# Nanobody substitutions against biphenyl 2,3-dioxygenase

The target, biphenyl 2,3-dioxygenase from Alphaproteobacteria: MFARTLKIIFTYFIISFSFINYVISEDLTKQESIEKVVYFKGISGKSHYYEPSELTFYTGKLYRLILKNVSDSKHYFSSNSFSKSIFTRKIQINSNGKKLAEVKGIINEVEVWPNHQIEWWFIPIKTGRFEDLFCKVKDMKSGLKHSEMGMQGVIIIK

The starting nanobody, numbered sequentially along its chain: EVQLVESGGGLVQPGGSLRLSCAASGFIVSYQAIAWFRQAPGKEREGVSGIRPIIKSIYYADSVKGRFTISSDNAKNTVYLQMNSLRPEDTAVYYCARREPGYGSYLDPDDMDYWGKGTLVTVSS

The two are predicted to dock like this:
């Protein structure tokens, strides 16, 4: 009688322990990154734009977004709604192929100067269509905002 | 100089169609938000439809959904409002207006920075 009761209790314990193992969370910052590149393009007095100007990301994935300025002007990559919808792991700046700096915290805007680039490492956490990606820099020749010359985009998180 | 010039208004019978044009100069239509408003006699100006071409966003007032279609021709720097199945209550002066791109609806007249002079649409027998 005692041995049967102990086997029954042990069996229920094993079953309960197995159900506990179904709930395992993972550190989302410890996955392989997905690389995306956005070029800042344009010529003062003519045009300014992001290439591509439509970006798609998926929640729960770690992205390494490279913002590369190949134009003659400084540019902002700024979207408040996007910045509130992601977890920023870091901004990384490299020099000559080596890490120069990392910035951590809540990042609302990145500014990149001509012929430079930065990396934005992030995990999207909220789905949506974010229509407030703009560059607010004024064009050196016309005085118009870069957004008024084509530097607008949309970010989609699925 | 920023200008918006509406055209295409006129007299039409109920159930008829009109196409309004908003020709813009002094800025590039595809990089802005453009909206149509209307004002009937003795009424406040109300939002009808809006477009932001570069991100392919379009907005309609509930009263015109399914009957009106907004579009842009970026090569002509012009926004159109195709009005179908017109009703007497659509009688108004129609204005196009511009705002800086941003969040939200394009149907708030207080957000607009430039207005056209309007074009009259009359829907009656």
């Amino acid at each position: 009688m005692f041995a049967r009761t102990l086997k029954i209790i042990f069996t229920y314990f094993i079953i309960s322990f197995s159900f506990i193992n179904y709930v395992i969370s993972e550190d989302l910052t410890k996955q392989e990154s997905i690389e995306k590149v956005v070029y800042f393009k344009g010529i003062s007095g003519k045009s300014h734009y992001y290439e591509p100007s439509e970006l798609t990301f998926y929640t729960g994935k770690l992205y390494r977004l490279i913002l590369k300025n190949v134009s003659d002007s400084k540019h902002y990559f700024s979207s408040n709604s996007f910045s509130k919808s992601i977890f920023t792991r870091k901004i990384q700046i490299n020099s000559n192929g080596k890490k120069l700096a990392e910035v951590k915290g809540i990042i609302n805007e990145v500014e990149v100067w001509p012929n430079h680039q930065i990396e934005w490492w992030f995990i999207p956490i909220k789905t949506g269509r974010f229509e407030d990606l703009f560059c607010k820099v004024k064009d050196m020749k016309s005085g118009l905002k870069h957004s008024e010359m084509g530097m607008q985009g949309v970010i989609i998180i699925k | 100089e920023v200008q918006l010039v509406e055209s295409g208004g006129g007299l039409v019978q109920p159930g008829g169609s009109l196409r309004l044009s908003c020709a813009a100069s002094g800025f590039i239509v595809s990089y802005q938000a453009i909206a149509w408003f209307r004002q009937a006699p003795g009424k406040e100006r109300e939002g009808v439809s809006g477009i932001r071409p570069i991100i392919k966003s379009i907005y309609y007032a509930d009263s015109v959904k399914g009957r009106f279609t907004i579009s842009s021709d970026n090569a002509k720097n012009t926004v159109y409002l195709q009005m179908n199945s017109l009703r007497p209550e659509d009688t108004a002066v129609y204005y196009c207006a511009r705002r800086e791109p941003g969040y939200g609806s394009y149907l708030d007249p207080d957000d607009m920075d430039y207005w056209g002079k309007g074009t009259l649409v009359t829907v009656s027998s």

All structures and binding outcomes here are computed predictions, and none comes from an experiment.

Round 1. Y31N+Y59R changes two binder tyrosines. Tyr31, in CDR1, rests against the target's Glu148, Met149 and Gly150 and makes a backbone hydrogen bond to Gln152. Tyr59, in CDR2, hydrogen-bonds to the target's Glu131. The predicted binding verdict is favorable, and this variant becomes the current lead. Asn31 keeps the tyrosine's contacts except Gly150, while Arg59 forms a salt bridge with Glu131. Pairing opposite charges plausibly helps, though either substitution could supply the gain.

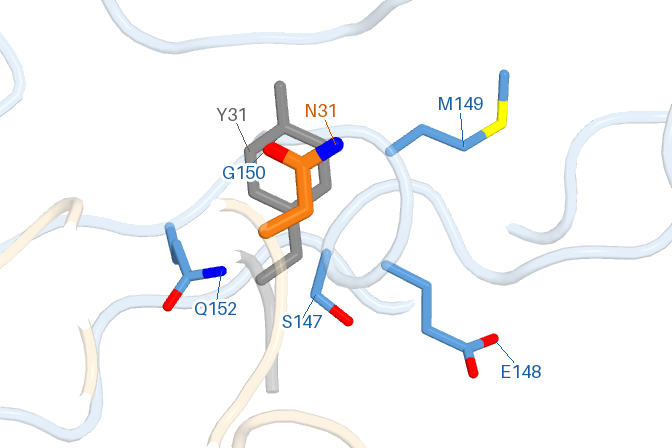
Y31N beside target residues Glu148, Met149, Gly150 and Gln152, with the old side chain gray, the new one orange and the target's residues blue. These views use one predicted model apiece and draw its polar contacts as dashes; the text counts only contacts that most of the models share.

Round 2. R52E+G102L alters CDR2 and CDR3. The binder's Arg52 hydrogen-bonds to the target's Gln152 and Glu131 backbone and lies against Phe134, which the binder's Gly102 only grazes. The variant is predicted to bind far less tightly than the current lead. No reliable placement emerges, so there are no new contacts to inspect. Glutamate cannot donate arginine's hydrogen bonds and brings negative charge toward Glu131, a likely problem, although Leu102 may contribute.

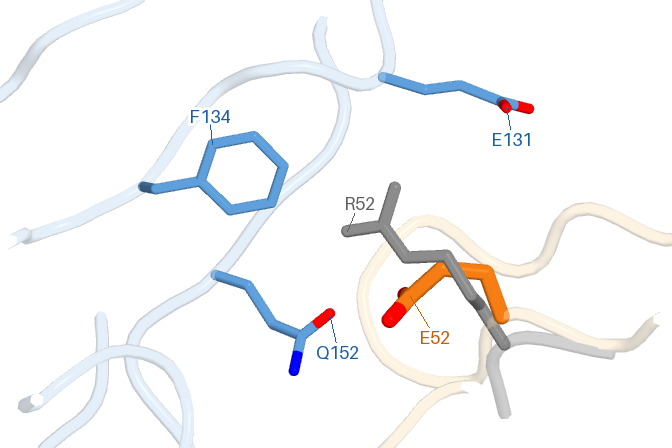
R52E overlaid on the earlier design's pose, with target residues Glu131, Phe134 and Gln152.

Round 3. R52N+I55L pairs a shorter side chain at binder position 52 with an isomer swap in CDR2. Ile55 makes a backbone hydrogen bond to the target's Arg129 and nestles against Glu131, Gly153 and Val154. The calculations indicate that the pair strongly disfavors complex formation, leaving the binding geometry uncertain. Asparagine may be too short to reach Arg52's partners, and leucine, which branches farther from the backbone, may fit Ile55's site poorly.

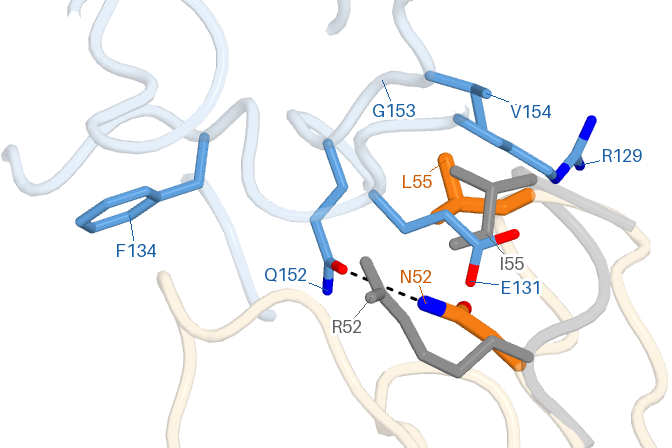
R52N+I55L with target residues Arg129, Glu131, Phe134, Gln152, Gly153 and Val154.

Round 4. R52W+Y103R replaces the binder's Arg52 and its CDR3 residue Tyr103, which in the current lead only brushes the target's Asp132 and Phe134. With these substitutions, the nanobody is expected to bind much worse, and it cannot be docked with confidence. Tryptophan could in principle lie against Phe134, but it lacks arginine's charge and flexible hydrogen-bonding reach. Adding an arginine at 103 does not rescue the design.

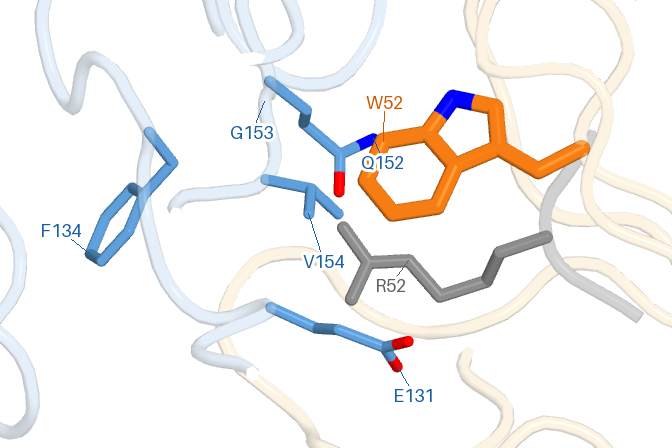
R52W with target residues Glu131, Phe134, Gln152, Gly153 and Val154.

Round 5. N31I+P101W puts hydrophobic side chains into two binder loops. Asn31 sits against the target's helical residues Glu148 and Met149, and Pro101, in CDR3, against Phe134 and Gln152. Predicted binding deteriorates sharply relative to the current lead, with no trustworthy model of the complex. Proline restricts the backbone, so a bulky tryptophan might both loosen CDR3 and crowd the interface. The effect of Ile31 cannot be separated from this.

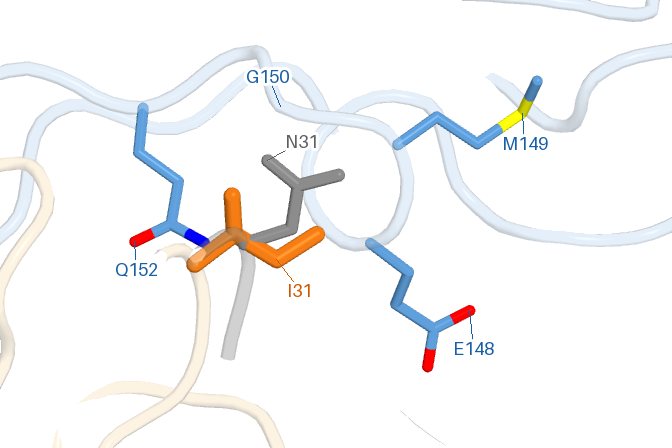
N31I with target residues Glu148, Met149, Gly150 and Gln152.

Round 6. R52M+I55R removes the binder arginine that bonds to the target's Glu131 and Gln152, and installs one where Ile55 meets Gly153 and Val154. This leaves a far weaker predicted binder whose position on the target is unresolved. Methionine has length but lacks arginine's hydrogen-bond donors, while Arg55 would bring a long, charged group to a largely nonpolar contact near the target's Arg129. Keeping the loop's net charge is evidently not enough.

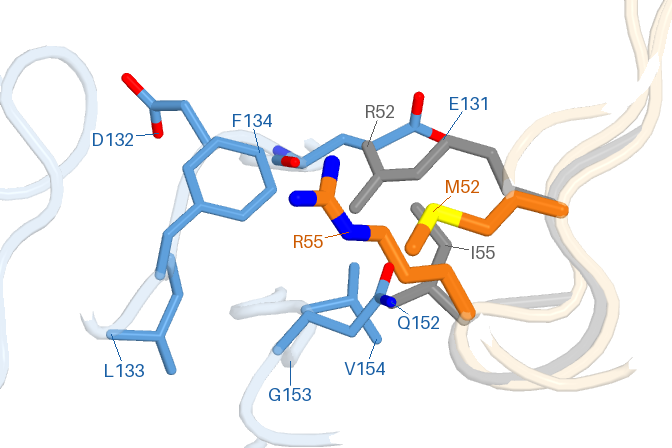
R52M+I55R overlaid on the earlier design's pose, with target residues Glu131, Phe134, Gln152, Gly153 and Val154.

Round 7. I55L+R59Y+S105N touches the binder's Ile55, beside the target's Val154, and Arg59, the salt-bridge partner of Glu131. Ser105, in CDR3, has no lasting target contact. The computed verdict is strongly unfavorable, and no dependable pose appears. The starting design docks with Tyr59, so that reversion seems an insufficient explanation. Leu55 is a suspect, as in round 3, but Asn105 could also disturb its own loop.

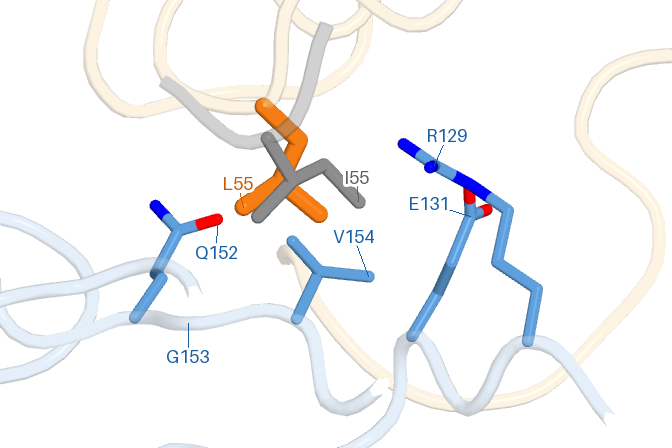
I55L with target residues Arg129, Glu131, Gln152, Gly153 and Val154.

Round 8. N31D+I55V+G102A makes small changes in all three binder loops: at Asn31 by the target's Glu148 and Met149, at Ile55 by Glu131, Gly153 and Val154, and at Gly102 near Phe134. The variant is predicted to bind about as tightly as the current lead, which stays in place. Asp31 keeps the backbone bond to Gln152 and trades contact with Glu148 for Gly150. Val55 loses Glu131, which the binder's Tyr103 now touches, but holds its other contacts. Ala102 still only skims Phe134. Valine shares isoleucine's branching next to the backbone, which may explain why it is tolerated.

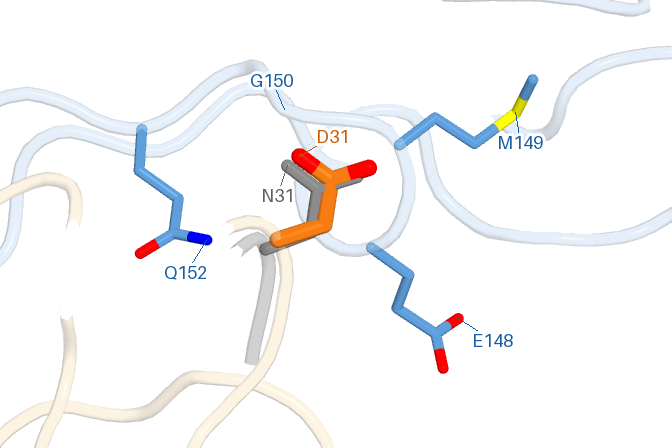
N31D with target residues Glu148, Met149, Gly150 and Gln152.

Round 9. N31Y+I54N restores the binder's original tyrosine in place of Asn31, beside the target's Glu148 and Met149, and replaces Ile54, a CDR2 residue lying against Gly150 and Gln152. The calculations indicate that the pair disfavors complex formation. Tyr31 regains contact with Gly150, but Asn54 hardly reaches either of isoleucine's partners. Lost nonpolar packing is a reasonable explanation, although the reversion may also undo part of round 1's gain.

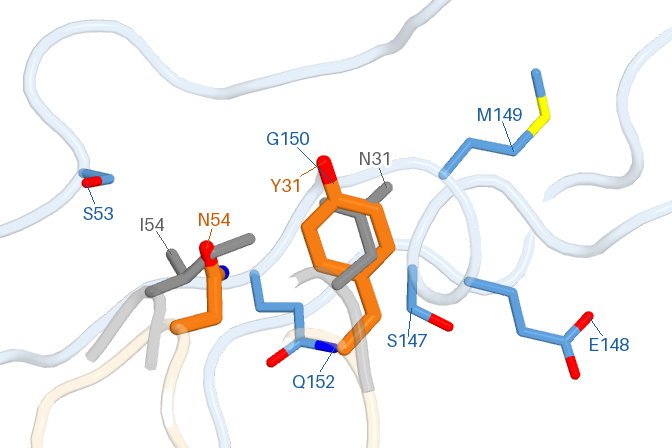
N31Y+I54N with target residues Glu148, Met149, Gly150 and Gln152.

Round 10. N31S+R52E shortens binder residue 31, next to the target's Glu148 and Met149, and reverses the charge of Arg52, next to Glu131, Phe134 and Gln152. The nanobody is expected to bind much worse, and its placement is uncertain. Glu52 has now given this result with two different partners, which points toward the loss of arginine without clearing Ser31.

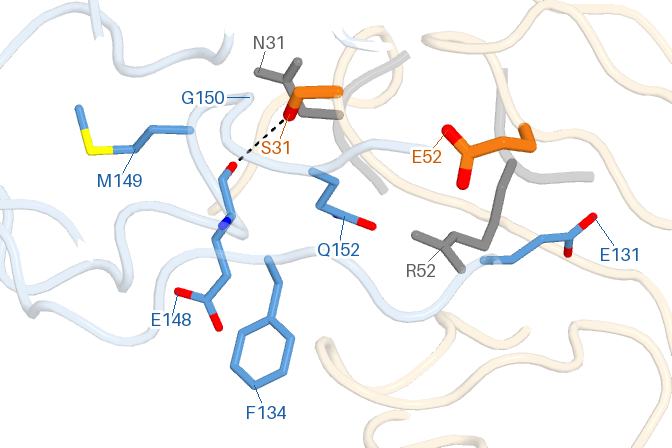
N31S+R52E with target residues Glu131, Phe134, Glu148, Met149 and Gln152.

Round 11. Q32K+R98A+P101W changes the binder's Gln32, a CDR1 residue in faint contact with the target's Glu148 and Gln152, along with Arg98, which makes no consistent target contact, and Pro101, against Phe134 and Gln152. Predicted binding falls far below that of the current lead, with no credible complex. Any attraction between Lys32 and Glu148 fails to compensate. Trp101 recurs from round 5, though removing Arg98 might also unsettle the base of CDR3.

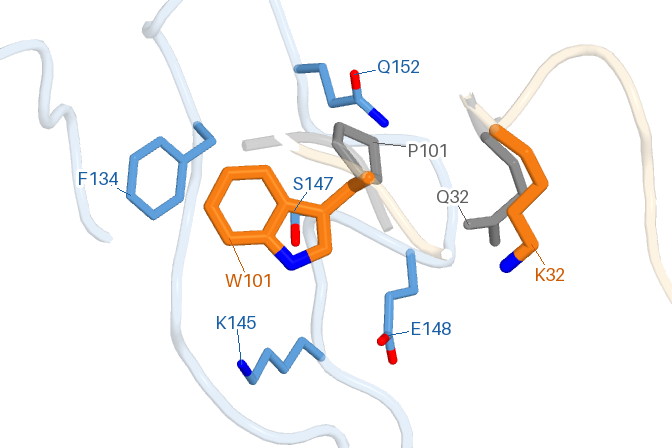
Q32K+P101W with target residues Phe134, Lys145, Ser147, Glu148 and Gln152.

Round 12. I54K+Y103K places lysines where the binder's Ile54 covers the target's Gly150 and Gln152 and where Tyr103 lightly meets Asp132 and Phe134. The result is a much weaker predicted binder with no settled orientation. As in round 9, a polar residue at 54 may sacrifice useful packing. Lys103 might look complementary to Asp132, but neither variant with a positive charge there has fared well.

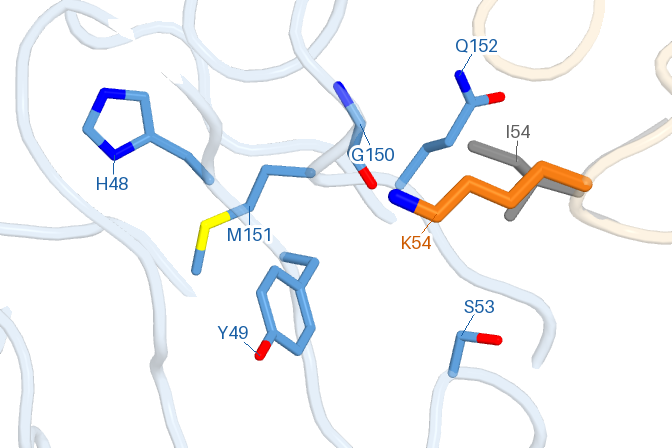
I54K overlaid on the earlier design's pose, with target residues Ser53, Gly150, Met151 and Gln152.

Round 13. Q32Y+Y106T replaces the binder's Gln32, at the fringe of the target's Glu148 and Gln152, and Tyr106, a CDR3 residue without steady target contact. The predicted verdict is favorable, and both substitutions enter the current lead. Tyr32 lies against Glu148 and hydrogen-bonds to it, while Thr106 stays out of the interface. A ring for packing and a hydroxyl for the carboxylate make Tyr32 the likelier contributor, though an indirect effect of Thr106 remains possible.

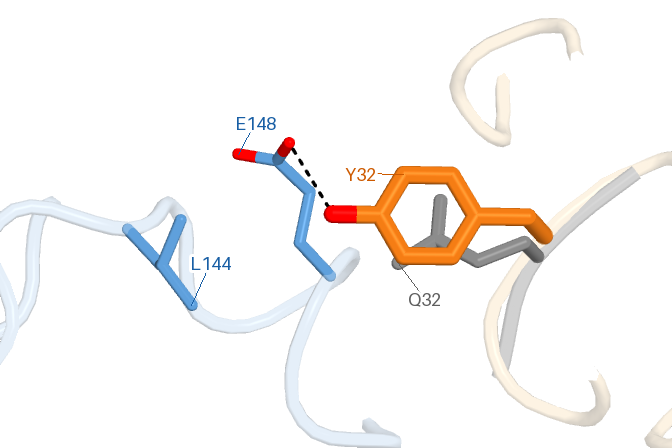
Q32Y with target residues Leu144 and Glu148.

Round 14. S57R+G102M+Y103E starts from a lead in which the binder's CDR2 residue Ser57 hydrogen-bonds to the target's Glu131 and Gly102 grazes Phe134. Tyr103 now hydrogen-bonds to the target's Asn80 and rests against it, Asp132 and Phe134. The variant is predicted to bind more tightly and becomes the current lead. Arg57 lies along Glu131 and forms a salt bridge with it, the binder's Arg52 regains contact with Phe134, and Met102 remains peripheral. Glu103 loses Asn80 and Phe134 and sits against the like-charged Asp132, which does not explain a gain. The salt bridge is the most plausible source.

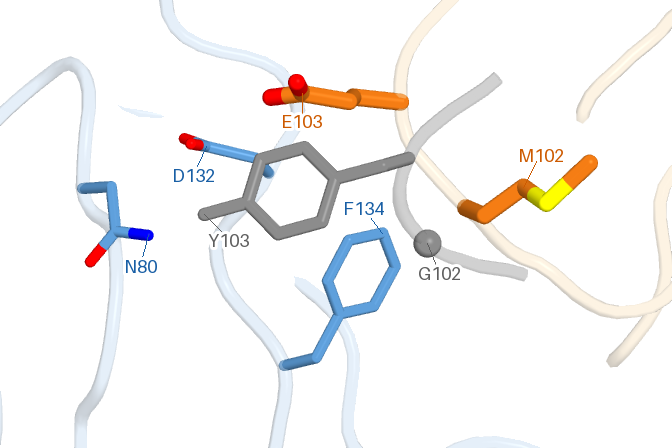
G102M+Y103E with target residues Asn80, Asp132 and Phe134.

Round 15. Y32A+R52F+I54T changes three binder contacts: Tyr32 with the target's Glu148, Arg52 with Glu131, Phe134 and Gln152, and Ile54 with Gly150 and Gln152. The calculations indicate that the combination strongly disfavors complex formation, and they yield no convincing arrangement. Neither alanine nor phenylalanine can make side-chain hydrogen bonds like those removed, and threonine offers less nonpolar surface than isoleucine. Any of these losses could matter.

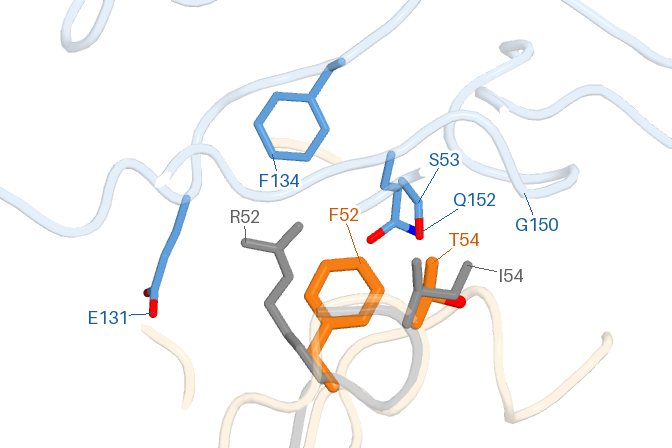
R52F+I54T overlaid on the earlier design's pose, with target residues Glu131, Phe134, Gly150 and Gln152.

Round 16. N31D+I55F alters the binder's Asn31, which now also hydrogen-bonds to the backbone of the target's Glu148, and Ile55, still against Glu131, Gly153 and Val154. The nanobody is expected to bind far worse, and no clear binding mode emerges. Asp31 was tolerated in round 8, albeit in an earlier lead, so suspicion falls mainly on a phenyl ring too large for the space at 55.

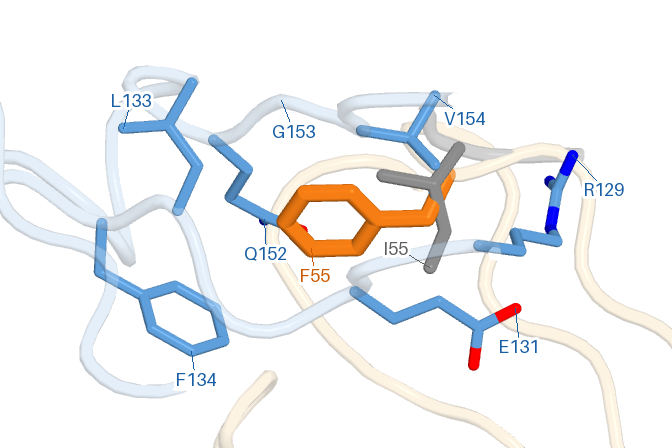
I55F overlaid on the earlier design's pose, with target residues Arg129, Glu131, Gly153 and Val154.

Round 17. R52S+M102G shortens the binder's Arg52, which spans the target's Glu131, Phe134 and Gln152, and removes the Met102 side chain at the edge of Phe134. Predicted binding drops steeply from the current lead, and the complex cannot be modelled reliably. Earlier leads dock with Gly102, so the likely cause is serine's inability to reach arginine's partners.

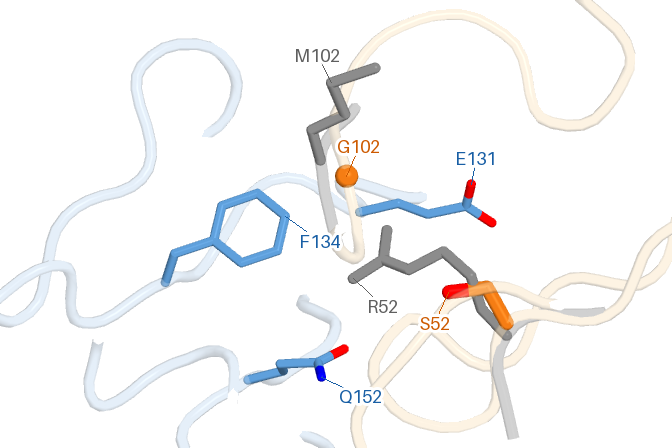
R52S+M102G overlaid on the earlier design's pose, with target residues Glu131, Phe134 and Gln152.

The best design overall comes from round 14 and carries Y31N+Q32Y+S57R+Y59R+G102M+Y103E+Y106T. Its interface is modelled with confidence, and it is predicted to bind far better than the starting nanobody.

Final sequence: EVQLVESGGGLVQPGGSLRLSCAASGFIVSNYAIAWFRQAPGKEREGVSGIRPIIKRIRYADSVKGRFTISSDNAKNTVYLQMNSLRPEDTAVYYCARREPMEGSTLDPDDMDYWGKGTLVTVSS

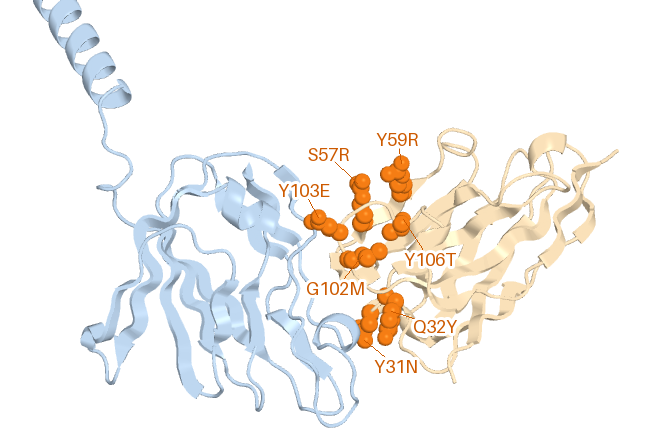
The whole final complex, with the target pale blue, the binder pale orange and the side chains that differ from the start as orange spheres.

Against this target, the predictions favor a CDR2 that combines positive charge with compact nonpolar packing. Binder Arg52 links the target's Glu131 backbone, Phe134 and Gln152, and every variant lacking it fares far worse, although each carries another substitution too. Another arginine suits the Glu131 side chain: Arg59 supplies that salt bridge at first, and Arg57 does in the final design. Isoleucine is favored at binder position 54, over the target's Gly150 and Gln152, and isoleucine or valine at 55, against Gly153 and Val154.

At the target's short helix, the predictions favor the binder's Tyr32, hydrogen-bonded to Glu148, and Asn31, though position 31 accepts other residues that keep its backbone bond to Gln152. In CDR3, the final design retains Glu100, salt-bridged to the target's Lys145 but never varied, and Pro101, now against Ser147 and Gln152. Binder positions 102 and 103 seem more permissive, and Glu103 is no evidence that like charges help.

The predictions argue against replacing Arg52, placing polar residues at 54, using leucine, phenylalanine or arginine at 55, or putting tryptophan at 101. Positive charge at 103 also appears only in poor variants. Since no substitution is tested alone, each of these preferences remains an inference.